The starting design is a 94-residue helical minibinder that lays its first helix against a helical face of the cell division inhibitor SepF from Lentzea flaviverrucosa.

Target sequence: MRLDDTAKFQPTAYRDLRSLGETYRDGQPVLLDLTDTSDADAKRFVDVSAGLVFHARGSMDKVSSRVFILTPPLKNPKQRDLG

Starting binder: SKKELKENLLFLKYFVMGVLALVAMGEDDRSYEELEEDYDETAEEFGISSKVKKKMRKILMKGLKRLKEEGANPYEVIEDAEDELDAVIEEELN

Every structure and binding outcome here comes from computation, not experiment.

Along helix 1, binder F11 rests against target L17, R18 and V48, binder Y14 covers target G51, L52 and H55, and binder F15 lies on target D47 and V48. Helix 2 meets target R44 and the target's own Y14, while helix 4 reaches target F54 and H55. Salt bridges join binder E7 to target R18 and binder R30 to target D47.

Each round makes substitutions in the best binder so far, called the reference.

Problem: Say whether F11W, F15W and A21E together hurt or help binding.

Solution: Neither, by prediction, so the reference stays. On helix 1, binder W11 keeps target L17 and R18 but trades V48 for target Y14. Binder W15 retains its packing and adds a hydrogen bond to target D47, while binder E21 touches target F54 as alanine does. Larger aromatics seem to fit, with no net benefit in this combination.

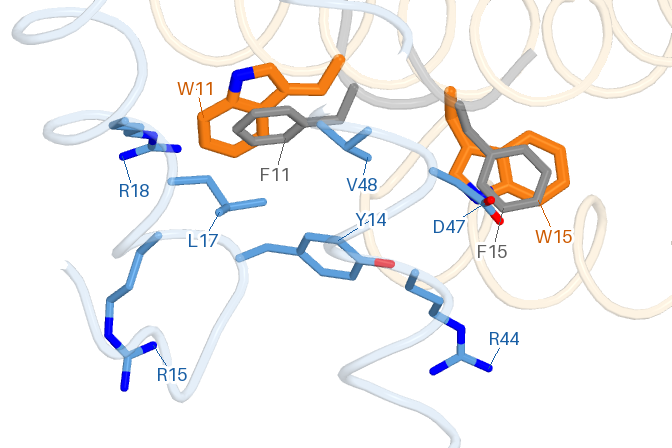
F11W and F15W, with old side chains gray and new ones orange, beside target Y14, L17, R18, D47 and V48 in blue. Only one of the repeated predictions is pictured each time, with dashes for its possible hydrogen bonds; some don't hold up in repeat predictions, and the text doesn't count them.

Problem: Characterise the binding outcome of E79Q.

Solution: Essentially unchanged predicted binding, and the substitution is not kept. Neither glutamate nor glutamine at this helix 4 position holds a lasting contact with the target, which may be why removing the charge matters little.

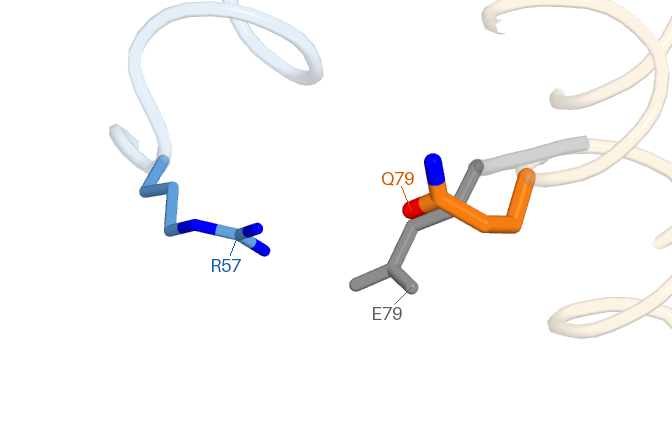
E79Q, shown with target R57.

Problem: How would you describe the impact of F11V, G18D and E45S on binding?

Solution: Strongly negative, the prediction says, and the variant cannot be placed reliably. Valine offers target L17, R18 and V48 less surface than phenylalanine, and serine shortens a side chain that rests on target R44. Binder G18 sits near target D47, A50 and G51, where aspartate could bring both crowding and charge repulsion.

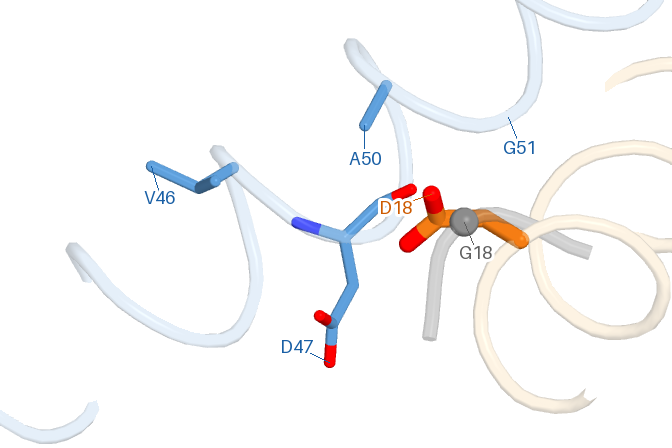
G18D, shown with target V46, D47, A50 and G51.

Problem: What happens to binding if we go with Y14F, E45D and E82W?

Solution: Predicted binding gets weaker, with no dependable bound arrangement to inspect. The substitutions remove the hydroxyl from the ring over target G51, L52 and H55, shorten the acid beside target R44, and replace a hydrogen-bond partner of target H55 with a bulky ring. Any of these might contribute.

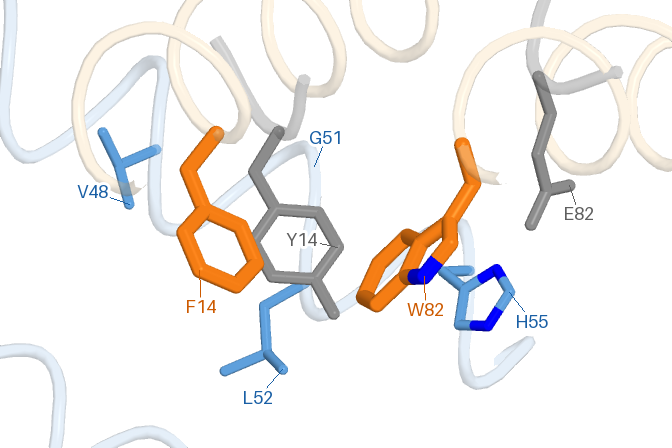
Y14F and E82W, shown with target G51, L52 and H55.

Problem: Which binds more tightly, the variant with F11E and Y14R or the reference?

Solution: The reference is predicted to. The variant's position on the target is uncertain, but two charged side chains are probably poor replacements for rings that cover the nonpolar target residues L17, V48 and L52.

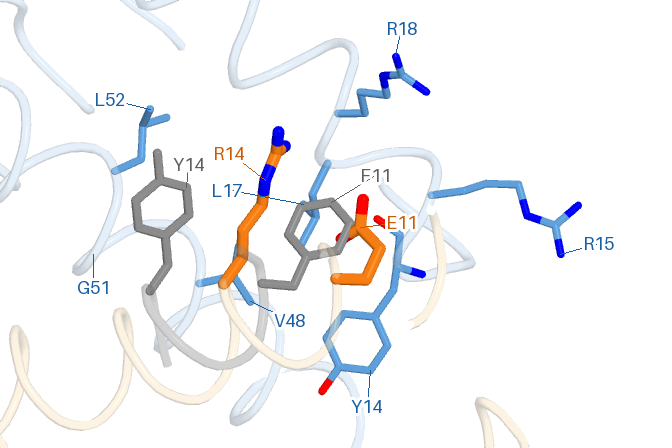
F11E and Y14R, shown with target L17, R18, V48 and L52.

Problem: True or false: E41A with F46M would cost the binder some of its binding.

Solution: False; predicted binding is retained, though without a gain the reference stays. On helix 2, binder E41 only grazes target R44, so alanine gives up little. Binder M46 takes over the phenylalanine's contact with target Y14, suggesting that a ring is optional here. Elsewhere, binder F11 loses touch with target R18.

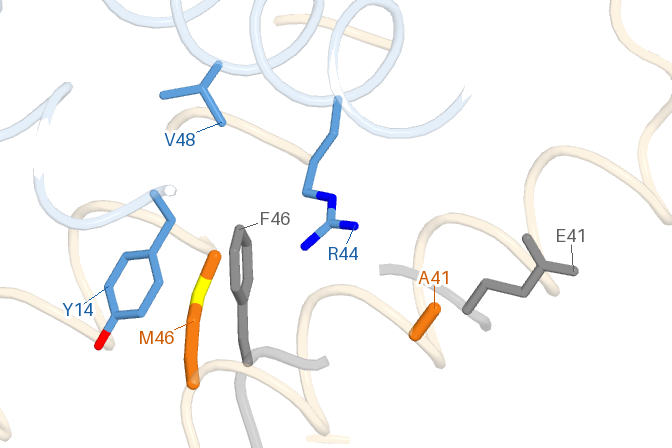
F46M and E41A, shown with target Y14, R44 and V48.

Problem: Say whether K13M hurts or helps binding.

Solution: It helps greatly in the prediction, and this variant becomes the reference. The lysine on helix 1 only brushes target H55, whereas methionine settles against it. A flexible, uncharged side chain plausibly suits the histidine ring better. A salt bridge also appears between binder E79 and target R57.

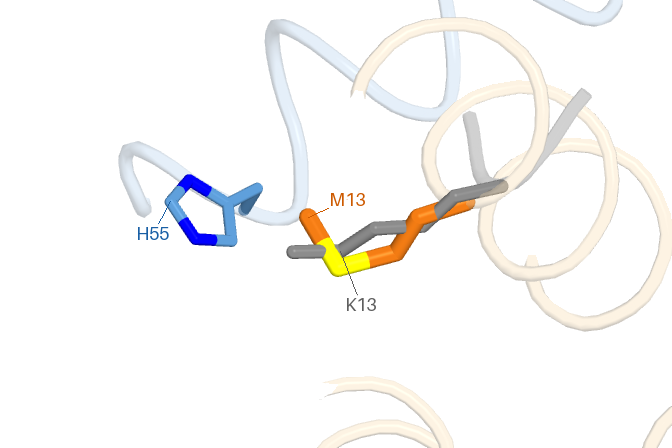
K13M, shown with target H55.

Problem: Characterise the binding outcome of N8W with E82A.

Solution: Impaired binding, as computed. In the current reference, binder N8 hydrogen-bonds to target R18 and binder E82 pairs with target R80. Both links disappear, as does the contact of binder I78 with target F54. New contacts from binder M17, M25 and D86 to target G51, F54 and H55, respectively, apparently fail to compensate.

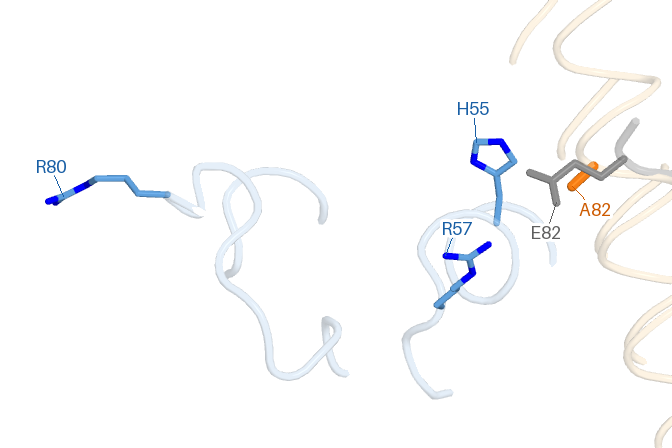
E82A, shown with target H55, R57 and R80.

Problem: How would you describe the impact of Y14P, F15Q and L22F?

Solution: Severely negative for predicted binding, and no clear docking emerges. Proline probably distorts helix 1, and it removes a tyrosine that now hydrogen-bonds to target R25 besides covering V48, G51, L52 and H55. Glutamine replaces the ring on target D47 and V48, and phenylalanine adds bulk near target A50.

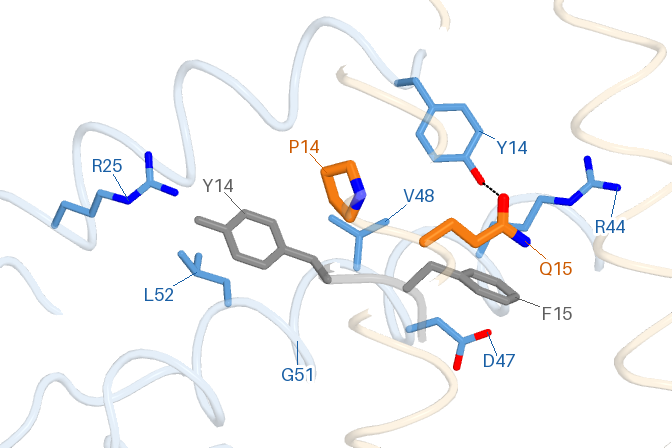
Y14P and F15Q, shown with target R25, D47, V48, G51 and L52.

Problem: What happens to binding if we go with F11Y and E41D?

Solution: It is predicted to improve, and both substitutions join K13M in the reference. Binder Y11 lies against target L17, R18 and V48 and adds a hydrogen bond to the L17 backbone. Binder D41 forms a salt bridge with target R44 that the longer glutamate lacks. Either gain may be responsible, even as binder E45 and E79 lose their bridges to target R44 and R57.

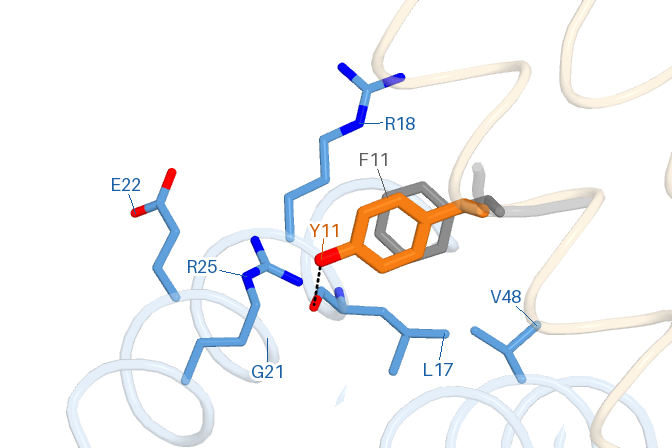
F11Y, shown with target L17, R18, R25 and V48.

Problem: Compare the variant carrying Y11Q and Y14F with the reference: which binds more tightly?

Solution: The reference, by a wide computed margin. Binder Q11 hydrogen-bonds to the backbone of target Y14 but gives up the tyrosine's contacts with target L17, R18 and V48. Binder F14 keeps its packing yet has no hydroxyl for target R25. The new polar link seems a poor exchange for these losses.

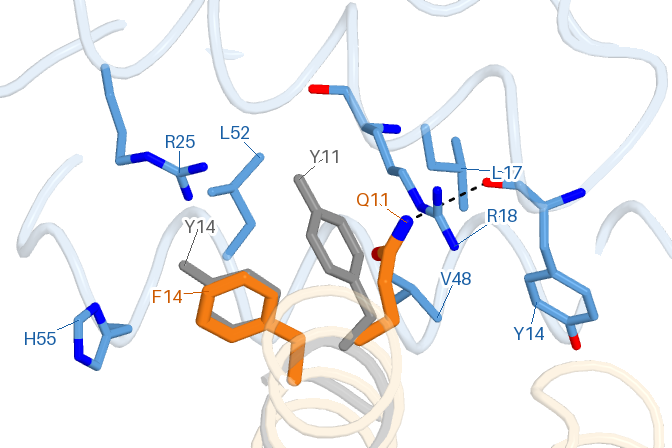
Y14F and Y11Q, shown with target Y14, L17, R18, R25 and V48.

Problem: True or false: E7D, L22F and A24M would cost the binder some of its binding.

Solution: True, much predicted binding is lost. The shorter binder D7 keeps its charge but loses the salt bridge to target R18, probably for lack of reach. Binder F22 keeps target A50 while trading D47 for V46, and binder M24 gains target F54. Fresh nonpolar contacts do not guarantee a better design.

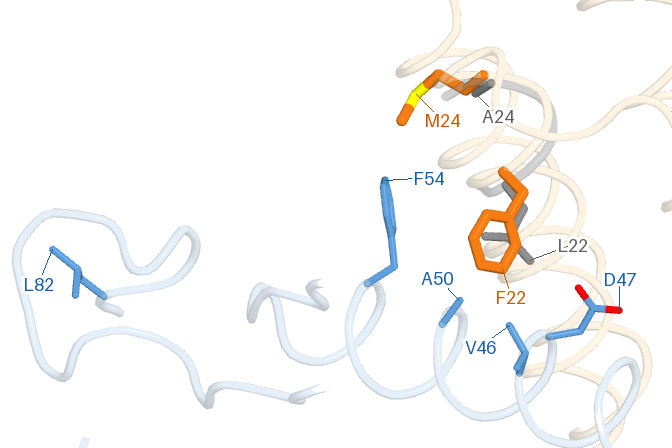
L22F and A24M, shown with target V46, D47, A50 and F54.

Problem: Say whether N8L, Y11E and L22Y hurt or help binding.

Solution: They hurt badly in the prediction, leaving no trustworthy complex. Leucine cannot reproduce the side-chain hydrogen bond of binder N8 to target R18. Glutamate would put a charge beside target L17 and V48, and tyrosine may be too large next to target A50.

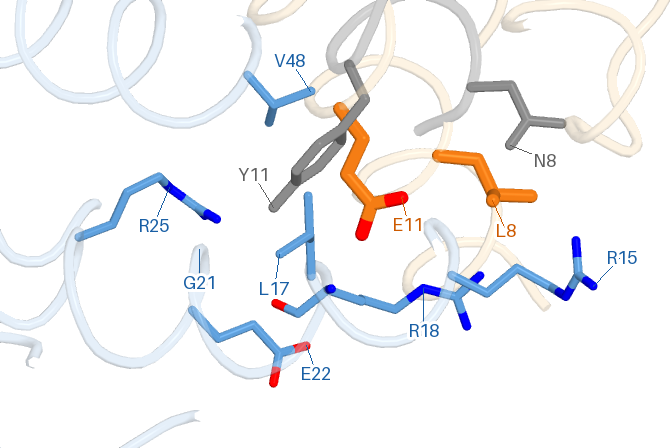
Y11E and N8L, shown with target L17, R18, E22 and V48.

Problem: Characterise the binding outcome of R30D, Y75L and E82H.

Solution: Greatly impaired predicted binding, with the variant's placement unresolved. Reversing the charge of binder loop residue R30 could turn attraction to target D47 into repulsion. Helix 4 also gives up the ring that rests on target R80 and L82 and the acid that pairs with R80.

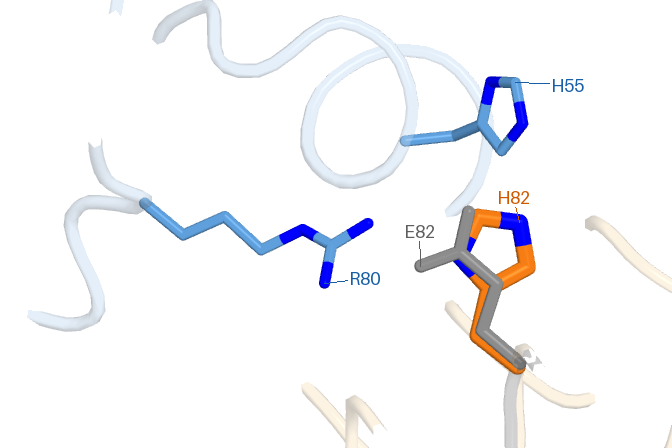
E82H, with the variant laid onto the reference's pose, beside target H55 and R80.

Problem: How would you describe the impact of R30H, D38E and Y75F?

Solution: Negative, as modelled. Binder H30 touches target K43 but lacks the arginine's bridge to target D47, and binder F75 lets go of target R80 and L82. Binder E38 and D28 each gain a salt bridge to target K43, yet both sit near the like-charged target D47, which may offset the benefit.

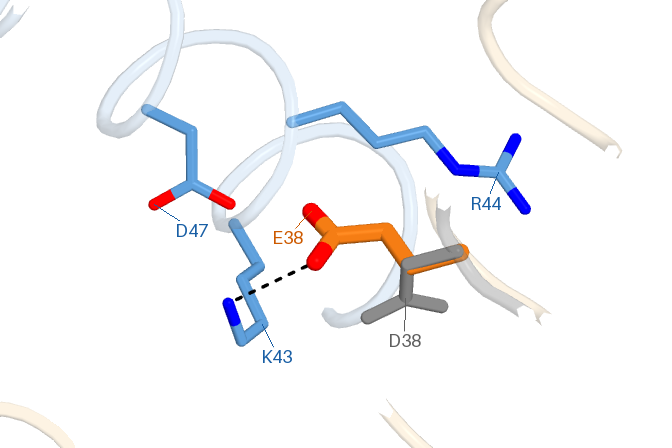
D38E, shown with target K43, R44 and D47.

Problem: What happens to binding if we go with Y14W and Y75L?

Solution: It is expected to weaken. Binder W14 still covers target V48, G51 and L52 but loses target H55 and the hydrogen bond to target R25. Binder L75 contacts target F54 in place of R80 and L82. Tyrosine's shape and hydroxyl may matter at either site, and this round cannot separate them.

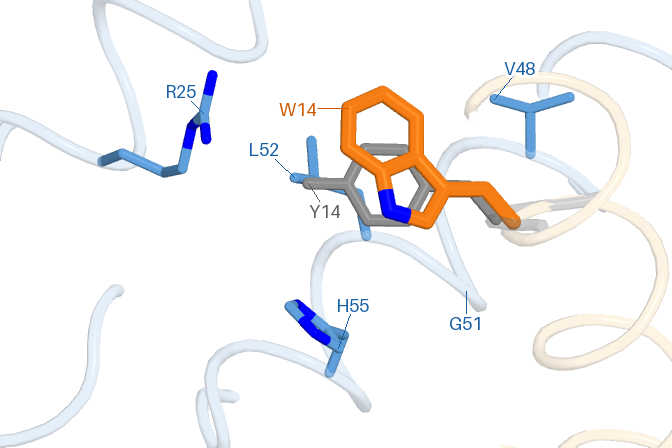
Y14W, shown with target R25, V48, G51, L52 and H55.

Problem: Which binds more tightly, the variant with L35I, T42F and F46L or the reference?

Solution: The variant is predicted to, and all three substitutions are carried forward. On helix 2, binder F42 gives up threonine's hydrogen bond to target Y14 but spreads across target Y14, R44 and V48. Binder L46 keeps the contact with target Y14, and position 35 has no stable target contact either way. Binder E4 and E7 gain salt bridges to target R18 and R25, and binder L22 reaches target V46. The broader packing at 42 is a plausible cause, though it is not tested alone.

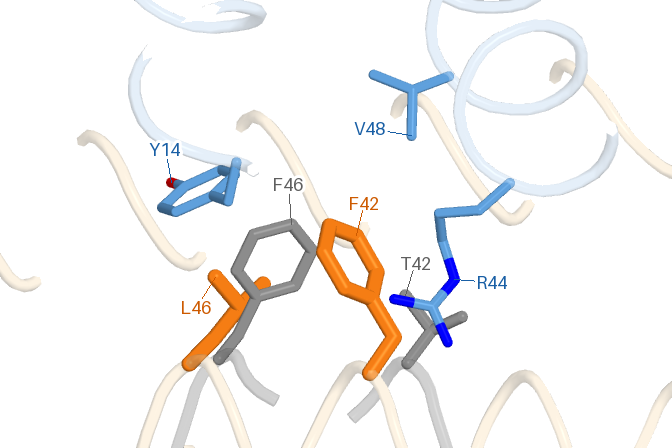
T42F and F46L, shown with target Y14, R44 and V48.

Problem: True or false: L10N, Y11F and F15M would cost the binder some of its binding.

Solution: True, computed binding falls. Binder Y11 hydrogen-bonds to target R25 in this reference, and phenylalanine keeps the packing without that bond. Binder M15 only skims target D47 and V48, where the ring covers both along with R44, and binder N10 loses a faint contact with target R25. Binder E4 and N8 also lose polar links, while binder E7 switches from target R25 to R18. The cost may well be shared.

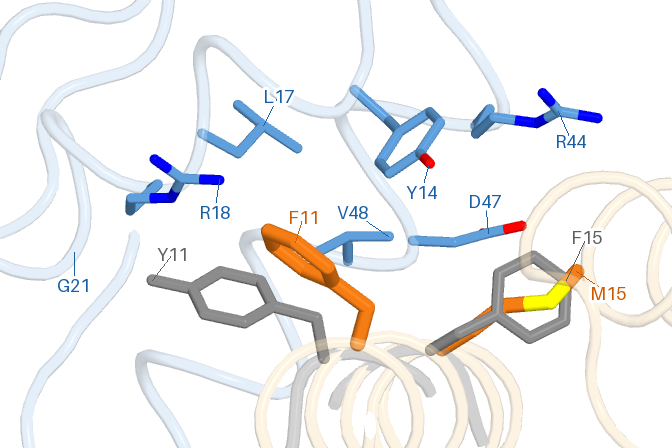
Y11F and F15M, shown with target Y14, R18, R44, D47 and V48.

The best design overall carries F11Y, K13M, L35I, E41D, T42F and F46L. It is predicted to bind far better than the start, through a confidently modelled interface.

Final binder: SKKELKENLLYLMYFVMGVLALVAMGEDDRSYEEIEEDYDDFAEELGISSKVKKKMRKILMKGLKRLKEEGANPYEVIEDAEDELDAVIEEELN

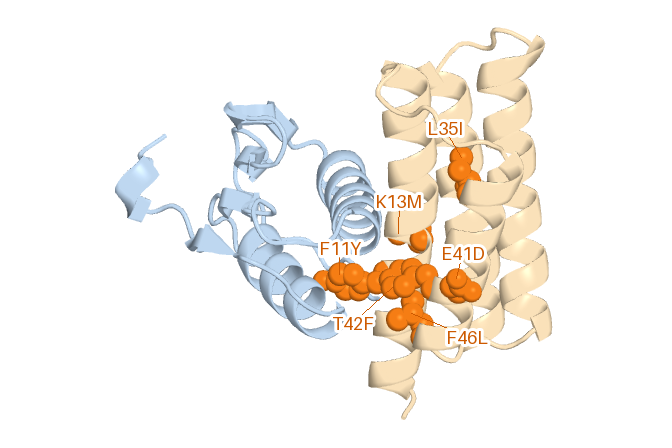
The whole final complex, with the target pale blue, the binder pale orange and side chains that differ from the start as orange spheres.

Against this target, the predictions favor an aromatic core on binder helix 1: tyrosines at 11 and 14, which pack around target V48 and hydrogen-bond to target R25, and a ring at 15 over target R44, D47 and V48. They also favor methionine at 13 against target H55, the only gain traced to a single substitution. On helix 2, the preferred combination puts phenylalanine at 42 and a nonpolar side chain at 46 against target Y14. Binder M17, V19, A21, L22 and I78 extend the nonpolar cover along the target from V46 to H55.

Around this core, the favored design offers complementary polar groups: acids at binder 4, 7 and 45 for target R18, R25 and R44, asparagine at 8 for target Y14, and arginine at 30 for target D47.

The cautions all come from combined substitutions, so individual blame is uncertain. The predictions favor keeping binder N8, Y14, R30, Y75 and E82, and avoiding nonaromatic residues at 11 or 15, a shorter acid at 7, an acid at 18 and bulky rings at 22.